# Shaping an antibody interface against a Thioalkalivibrio globin

The target was a globin from the bacterium Thioalkalivibrio, and the binder was an antibody Fv directed at a largely helical patch of its surface.

Target sequence: MKRTLQPLCDKIGHERIKAVIHAFYGKLRSDAQLGHFFAHIEDFSSHEARISDFWYTAMGGRLEHPPQVDMVGKHFPLGIQDADIDRWLEHFRATTAEHLEPGLAEQWVFMAEGIAGRLRQIVVHHQLR

Starting design: VH: EVQLVESGGGLVQPGGSLRLSCAASGFSISKHWMSWVRQAPGKGLEWVANISYSGDITYYLDSLKGRFTISRDNAKNSLYLQMNSLRAEDTAVYYCARGFLDGEQWSGPWGQGTLVTVSS VL: DIQMTQSPSSLSASVGDRVTITCRASQGVFFFFAWYQQKPGKAPKLLLYAADLLASGVPSRFSGSGSGTDFTLTISSLQPEDFATYYCQQQKASSSTFGQGTKVEIK

In silico complex, binder last:
């Protein structure tokens, strides 16, 4: 018996990815601890679209014009601490749980935890040069 | 010092069962996904199973689904692998491995392994 | 399942040589990717995680590169203790796959 594994982007679907990202950014922008990190973004619709496309491609999706997302570098605000990343993950876990079946939510959270961990090492602890 | 110690391996006949244990020390497994990985004599590494932080979600190599059960007891800081309906091709050294945590350590440490031999 | 193909399956090299091992994933794995060293009779030892981050205590002569599908492990100047078998690994919550291994032998 031969099985074809469906990538996570197709199991969740692009439209649900967009919905989760929109709800997530709503939580981030209104959070007393994190909201100031997003004060410089003028067009949230465009920003959310790029982030949604990023997640779609990270989950195995293909796009004609893959998004350019700076995971490290000049656009990350100075002063991000471990506690800020922890709070970010709390919102991410809550939002995915609200929108997705537990199995799908946990797979996406697994990826988000990995990205947060790499970010923590690079931006907070400065491991890469 | 972070350590993982596997136990419960041995000689078993085809169709038999074994329960492997992995005792962790120096860290709390409750913060980690945990894994079993095996290596047949003279062969490469083969992933067996993953288990989530709470134990509520498990994943298995497709060919093993239904025969093997991964479980954990976070209060005892221990991981388990129940192996049923064993076959000769299950002969291997079985390692437990600390898996993913939110960016601190993604793979490893690994235990020293416990040998399972399935032979009549 | 995601297949991980290492190249070469074996190589012979001398102390001081630059050694490069590649690993290709059949599907994109982003940076959920690790390299291991294994000596006979021992458990695998983590060298690199998150594709290119050096594990604690691993010498800086080991480096990694790549993301997505094509990954490389480089040993800049091979030392006597580096003769071993090397494995790549992708890791997802739902599955994990190792490459078939690359044996690095003394010339």
């Amino acid at each position: 018996m031969k099985r074809t594994l469906q990538p996570l982007c197709d199991k969740i679907g692009h439209e649900r990815i967009k919905a989760v990202i929109h709800a997530f950014y709503g939580k981030l922008r209104s959070d007393a601890q994190l909201g100031h990190f997003f004060a410089h973004i003028e067009d949230f619709s465009s920003h959310e679209a790029r982030i949604s496309d990023f997640w779609y491609t990270a989950m195995g999706g293909r796009l004609e014009h893959p998004p350019q997302v700076d995971m490290v570098g000049k656009h990350f605000p100075l002063g991000i601490q471990d506690a800020d990343i922890d709070r970010w993950l709390e919102h991410f876990r809550a939002t995915t749980a609200e929108h997705l079946e537990p199995g799908l939510a946990e797979q996406w959270v697994f990826m988000a935890e990995g990205i947060a961990g790499r970010l923590r090492q690079i931006v907070v602890h400065h491991q890469l040069r | 010092e972070v350590q993982l110690v596997e136990s419960g391996g041995g000689l078993v006949q085809p169709g038999g069962s074994l329960r492997l244990s992995c005792a962790a020390s120096g860290f709390s497994i409750s913060k980690h996904w945990m894994s079993w990985v095996r290596q047949a004599p003279g062969k490469g590494l083969e992933w067996v199973a993953n288990i989530s932080y709470s134990g509520d979600i498990t994943y298995y190599l497709d060919s093993l689904k239904g025969r093997f059960t991964i479980s954990r007891d976070n209060a005892k800081n221990s991981l388990y692998l129940q192996m049923n309906s064993l076959r000769a091709e299950d002969t291997a050294v079985y390692y437990c491995a600390r898996g993913f945590l939110d960016g601190e350590q993604w793979s490893g440490p690994w235990g020293q392994g416990t040998l399972v031999t399935v032979s009549s | 399942d995601i297949q991980m193909t290492q190249s070469p399956s074996s190589l012979s090299a001398s102390v001081g040589d630059r050694v490069t091992i590649t690993c290709r994933a059949s599907q994109g794995v982003f940076f959920f990717f690790a390299w291991y060293q294994q000596k006979p009779g021992k458990a695998p030892k983590l060298l690199l995680y998150a594709a290119d981050l050096l594990a604690s205590g691993v010498p800086s002569r080991f480096s990694g590169s790549g993301s997505g599908t094509d990954f490389t492990l480089t040993i800049s100047s091979l030392q006597p203790e580096d003769f071993a078998t090397y494995y790549c690994q992708q890791q997802k919550a739902s599955s994990s796959t190792f490459g078939q291994g690359t044996k690095v032998e003394i010339k």

All structures and effects on binding described here came from computational prediction, and are plausible estimates rather than measurements. Numbering is sequential along each chain. Binder residues are marked HC (heavy chain) or LC (light chain), and unmarked residues belong to the globin.

In the starting model, the site centred on the globin's helical stretch from Glu106 to Gln121. The heavy chain met Glu106, Phe110, Glu113 and Gly114, while the light chain covered a nonpolar surface around Met111 and Ile115 and reached on to Arg118 and Gln121. Each variant carried one swap and was compared with the running best, initially the starting design.

## 1. LC Leu53Gln

Consider first LC Leu53Gln, which was predicted to hurt binding severely. The CDR-L2 leucine had rested against the globin's Gln121, and with glutamine no reliable binding pose emerged. A polar amide was presumably a poor substitute for leucine's nonpolar surface, and the swap was dropped.

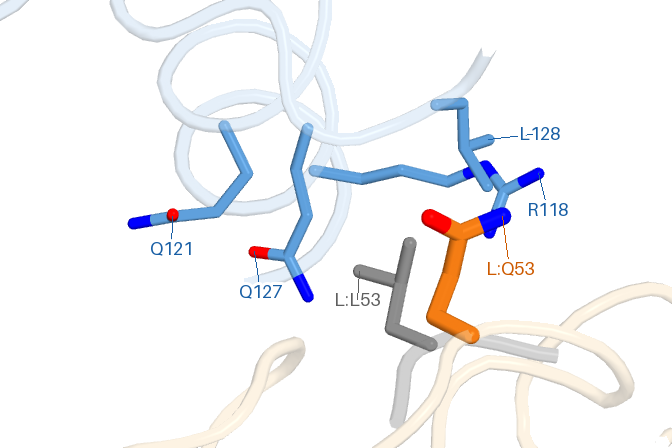
LC Leu53Gln overlaid on the earlier pose, with the old side chain in gray, the new one in orange, and globin Arg118, Gln121, Gln127 and Leu128 in blue. These views use one predicted model apiece and draw its polar contacts as dashes; only those that persist from model to model count as bonds in the text.

## 2. LC Phe32Met

Taken alone, LC Phe32Met was expected to bind the target far less tightly than the running best. The CDR-L1 phenylalanine had covered the globin's Met111 and Gly114, whereas the variant could not be placed with confidence. Glycine leaves the helix backbone exposed, and a flat, nonpolar ring probably fitted there better than a flexible chain. Phenylalanine was retained.

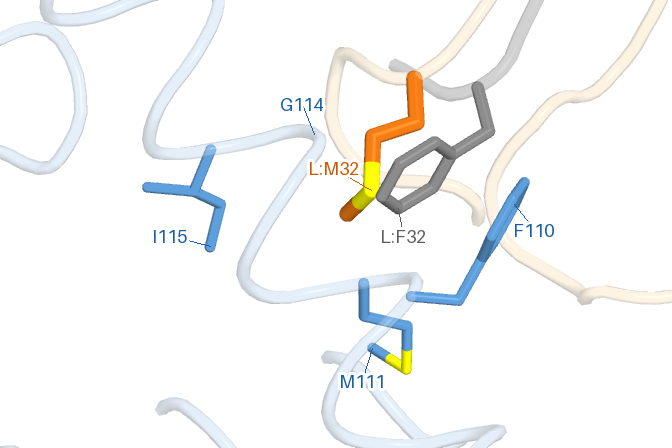
LC Phe32Met beside globin Phe110, Met111, Gly114 and Ile115.

## 3. HC Ser52Asp

When the binder carried HC Ser52Asp, its computed affinity fell sharply. The CDR-H2 serine had only grazed the globin's Glu106, and aspartate left the complex without a dependable arrangement. The larger side chain may have been hard to accommodate, particularly with its negative charge next to a glutamate. Serine stayed.

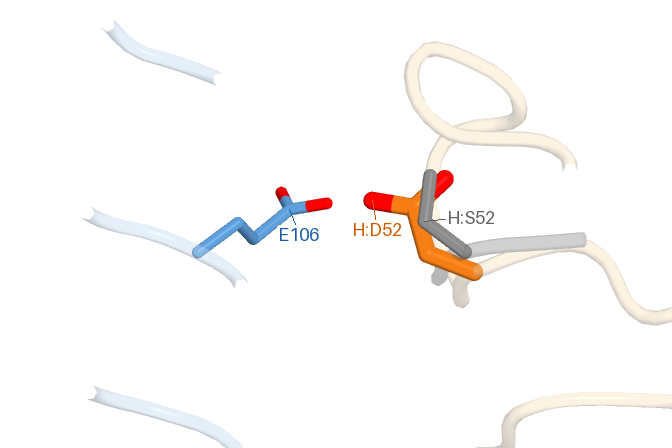
HC Ser52Asp overlaid on the earlier pose, next to globin Glu106.

## 4. HC Phe100Tyr

With HC Phe100Tyr, the predicted affinity stayed about where it was. In CDR-H3, tyrosine preserved the phenylalanine's contact with the globin's Phe110 and also reached Gly114. The shared ring apparently did much the same work with or without a hydroxyl, and the swap was not adopted.

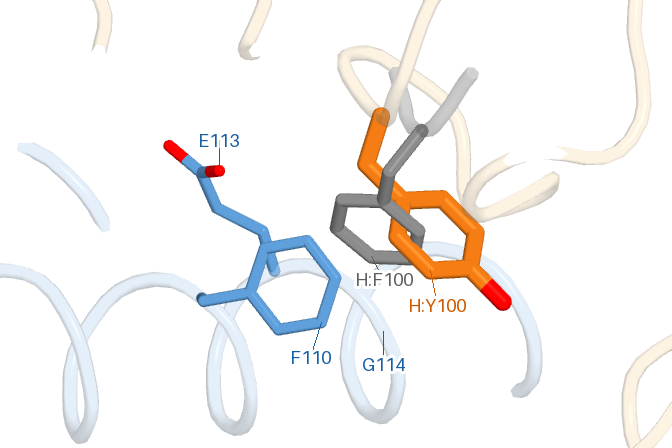
HC Phe100Tyr with globin Phe110, Glu113 and Gly114.

## 5. LC Phe32His

Relative to the running best, LC Phe32His seemed in the prediction to disfavor complex formation strongly. In place of the phenylalanine's packing against the globin's Met111 and Gly114, there was no trustworthy pose. Histidine is flat but smaller and more polar, so this result and the methionine one together suggested a need for both ring shape and hydrophobicity. The starting design remained the running best.

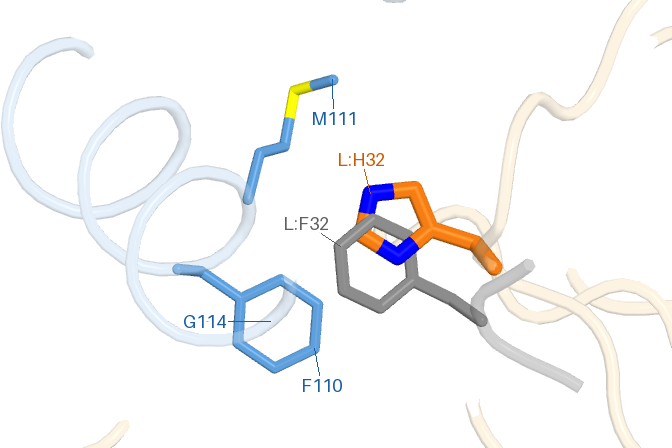
LC Phe32His with globin Phe110, Met111 and Gly114.

## 6. HC Ile57Lys

Turning to HC Ile57Lys, the swap hurt modelled binding badly. The CDR-H2 isoleucine had leaned on the globin's Glu106. Although lysine could in principle pair with that acid, no convincing complex formed. Compact, branched packing may have mattered more than a complementary charge, and isoleucine was kept.

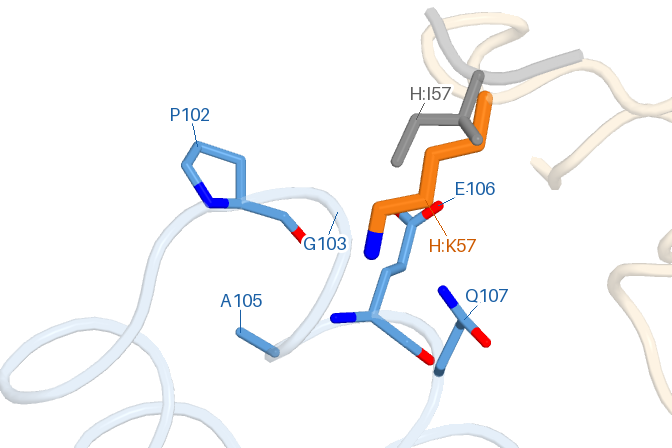
HC Ile57Lys overlaid on the earlier pose, near globin Pro102, Gly103, Glu106 and Gln107.

## 7. HC Gly99Ile

On its own, HC Gly99Ile was predicted to make the binder hold the target more tightly. The CDR-H3 glycine had made no consistent contact, but isoleucine settled against the globin's Phe110. Elsewhere, the HC Ser54 backbone gained a hydrogen bond to Glu106, and HC Tyr59 came to rest on Gln107. Burying more of the globin's aromatic ring probably helped, as may have a stiffer loop. This variant became the running best.

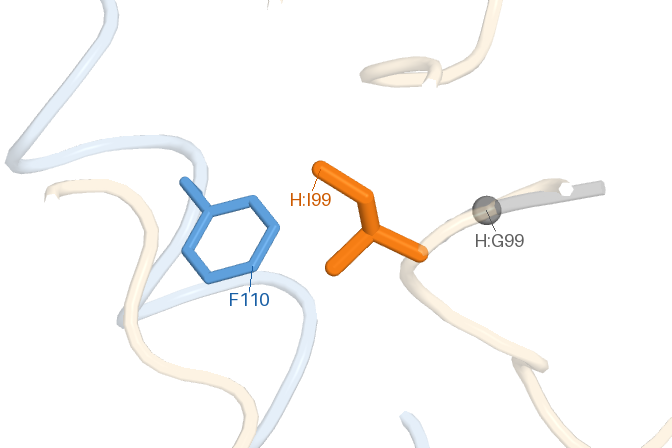
HC Gly99Ile beside globin Phe110.

## 8. HC Ser52Arg

Once the binder carried HC Ser52Arg, its expected affinity dropped steeply. In the running best, serine now touched the globin's Glu106 and hydrogen-bonded to it. Arginine formed a salt bridge with that glutamate, but HC Trp33 lost its packing against Glu106 and Gln107, and HC Tyr53 its packing against Glu106. The long side chain seemingly crowded out its neighbours, at a cost the new charge pair could not repay. The swap was discarded.

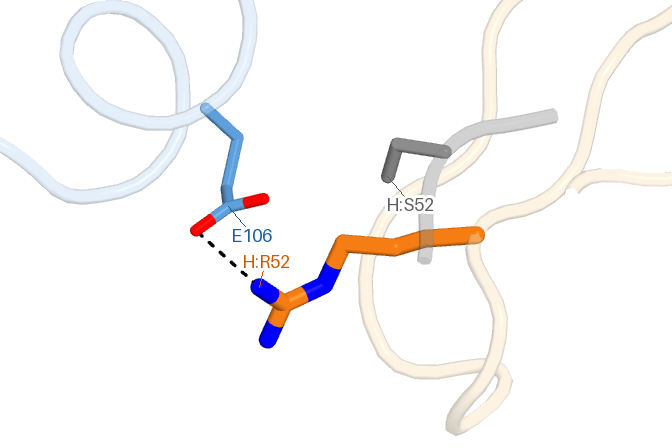
HC Ser52Arg beside globin Glu106.

## 9. LC Gln91Leu

With LC Gln91Leu, the computed affinity rose. Both side chains at this CDR-L3 position merely brushed the globin's Phe110, so direct contact did not explain the gain. Elsewhere, HC Leu101 came against Gly114 and HC Asp102 against Gly117, although that aspartate also approached the like-charged Asp86, and LC Leu53 lost contact with Ile122. The leucine may have acted indirectly, by altering how CDR-H3 sat. It was carried forward alongside HC Ile99.

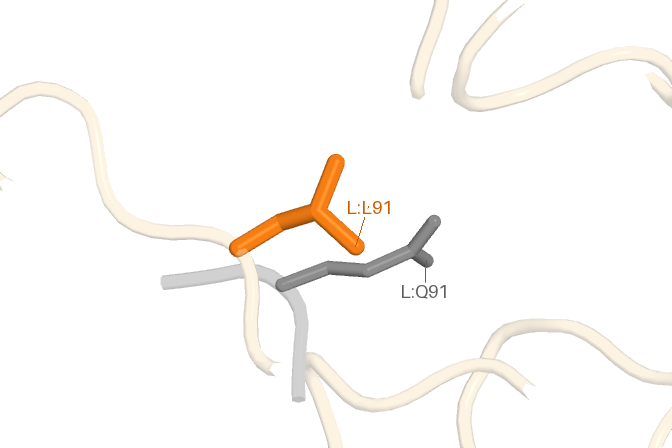
LC Gln91Leu, with no globin residue near enough to be drawn.

## 10. HC Asp56Tyr

Compared with the running best, HC Asp56Tyr appeared to favor complex formation in the model. The CDR-H2 aspartate had no lasting contact with the globin, whereas tyrosine lay against Pro102, and HC Tyr59 gained a hydrogen bond to Lys11. Aromatic rings stack well on proline, and this one plausibly extended the edge of the interface. The swap joined the running best.

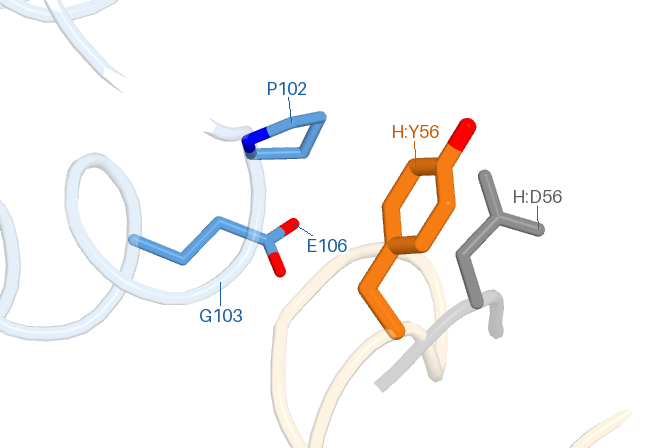
HC Asp56Tyr with globin Pro102, Gly103 and Glu106.

## 11. HC Tyr53Lys

Consider next HC Tyr53Lys, which left predicted binding essentially unchanged. The CDR-H2 tyrosine had lain across the globin's Glu106, Val109 and Glu113, hydrogen-bonding to the last. Lysine instead made a salt bridge with Glu113 while nearing the positive Arg93. LC Leu53 regained Ile122, and HC Trp33 lost its hydrogen bond to the Glu106 backbone. Gains and losses apparently cancelled, and tyrosine remained.

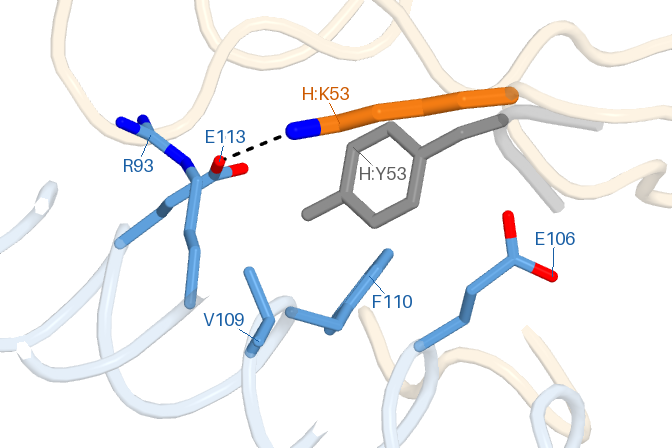
HC Tyr53Lys among globin Arg93, Glu106, Val109, Phe110 and Glu113.

## 12. LC Asp52Met

Taken alone, the LC Asp52Met variant was expected to bind about as tightly as the running best. In CDR-L2, a salt bridge to the globin's Arg118 gave way to nonpolar contact with Leu128. The two interactions seemed to be of similar worth, and aspartate was left in place.

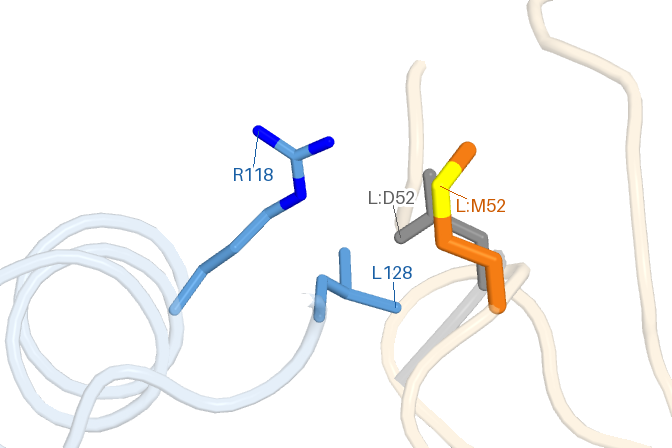
LC Asp52Met with globin Arg118 and Leu128.

## 13. LC Phe31Tyr

When the binder carried LC Phe31Tyr, its modelled affinity held steady. The CDR-L1 ring still met the globin's Ile115 and Arg118, though no longer Gly114. Enough packing presumably survived for the hydroxyl to be tolerated, but the running best did not change.

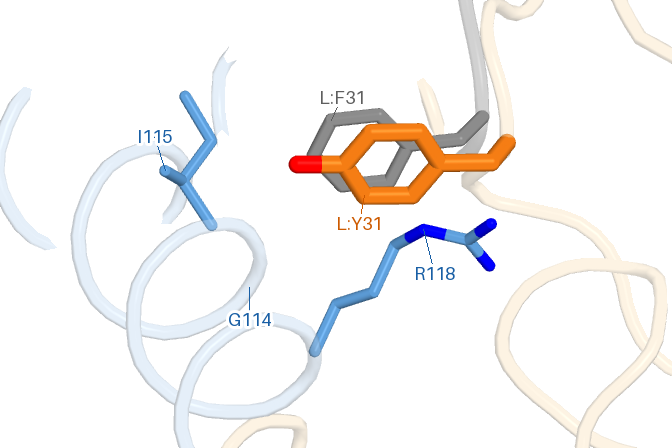
LC Phe31Tyr with globin Gly114, Ile115 and Arg118.

## 14. HC Ser52Phe

With HC Ser52Phe, the predicted affinity fell. Phenylalanine touched the globin's Gly103, Glu106 and Gln107 but could not supply serine's hydrogen bond to Glu106. HC Trp33 lost both its packing and its hydrogen bond with Glu106, and HC Tyr53 parted from Val109. A new hydrogen bond from LC Lys92 to the Ala58 backbone evidently did not compensate. Added bulk again seemed disruptive here, and serine was retained.

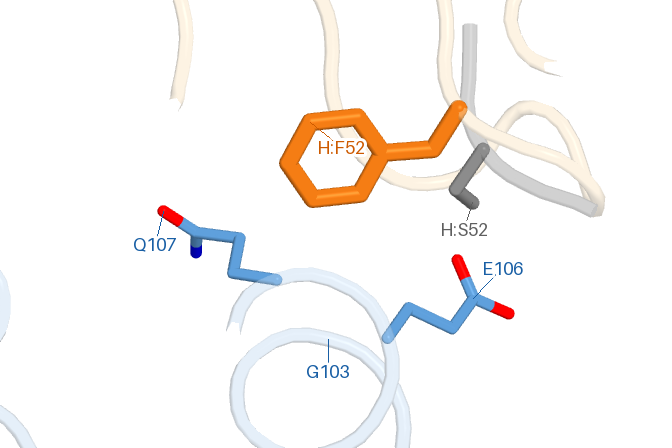
HC Ser52Phe with globin Gly103, Glu106 and Gln107.

## 15. LC Ala93Tyr

Relative to the running best, LC Ala93Tyr was predicted to leave complex formation largely unaffected. In CDR-L3, tyrosine kept alanine's contacts with the globin's Gln107 and Phe110 and added Leu8 and Met111, while LC Lys92 hydrogen-bonded to the Ala58 backbone. However, HC Trp33 lost its hydrogen bond to the Glu106 backbone, and HC Tyr59 its bond to Lys11. These losses may have offset the wider packing, and the swap was not kept.

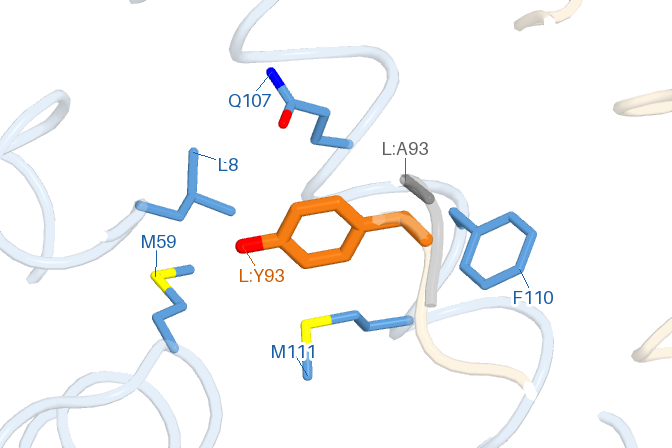
LC Ala93Tyr among globin Leu8, Met59, Gln107, Phe110 and Met111.

## The resulting design and the preferences of the site

The best design overall combined HC Asp56Tyr/Gly99Ile with LC Gln91Leu. It was predicted to bind far better than the starting design, and its interface was modelled with confidence.

Final design: VH: EVQLVESGGGLVQPGGSLRLSCAASGFSISKHWMSWVRQAPGKGLEWVANISYSGYITYYLDSLKGRFTISRDNAKNSLYLQMNSLRAEDTAVYYCARIFLDGEQWSGPWGQGTLVTVSS VL: DIQMTQSPSSLSASVGDRVTITCRASQGVFFFFAWYQQKPGKAPKLLLYAADLLASGVPSRFSGSGSGTDFTLTISSLQPEDFATYYCQQLKASSSTFGQGTKVEIK

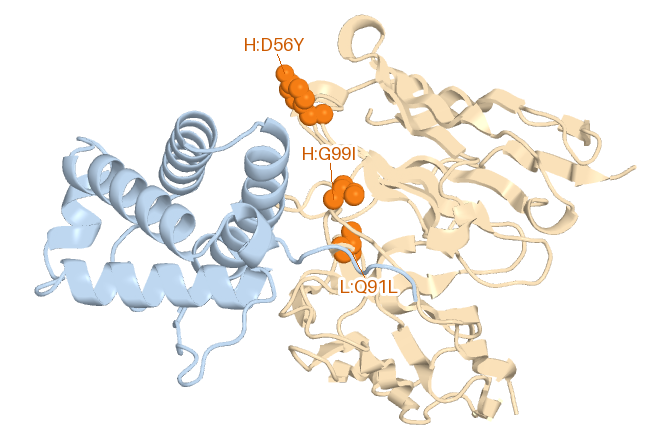
The final complex, with the globin in pale blue, the binder in pale orange, and the side chains from HC Asp56Tyr/Gly99Ile and LC Gln91Leu as orange spheres.

The predictions favored nonpolar cover over the middle of the globin helix. HC Trp33, HC Ile99, HC Leu101 and LC Ala93 surrounded Phe110, while LC Phe31 and LC Phe32 lay over Met111, Gly114 and Ile115. Polar contacts flanked this core, with HC Trp33, HC Ser52 and HC Ser54 hydrogen-bonding to Glu106, and HC Asp102 and LC Asp52 pairing with Arg120 and Arg118, respectively.

Among the side chains tried, the models preferred aliphatic ones at HC 57, HC 99, LC 53 and LC 91, phenylalanine at LC 32, tyrosine at HC 56, and a small hydrogen-bonding serine at HC 52. HC 53, HC 100, LC 31, LC 52 and LC 93 each tolerated the one alternative tested, without gain. The predictions argued against bulk or charge at HC 52, against losing the nonpolar ring at LC 32, and against polar replacements at HC 57 or LC 53, even where a nearby globin residue seemed to offer a partner.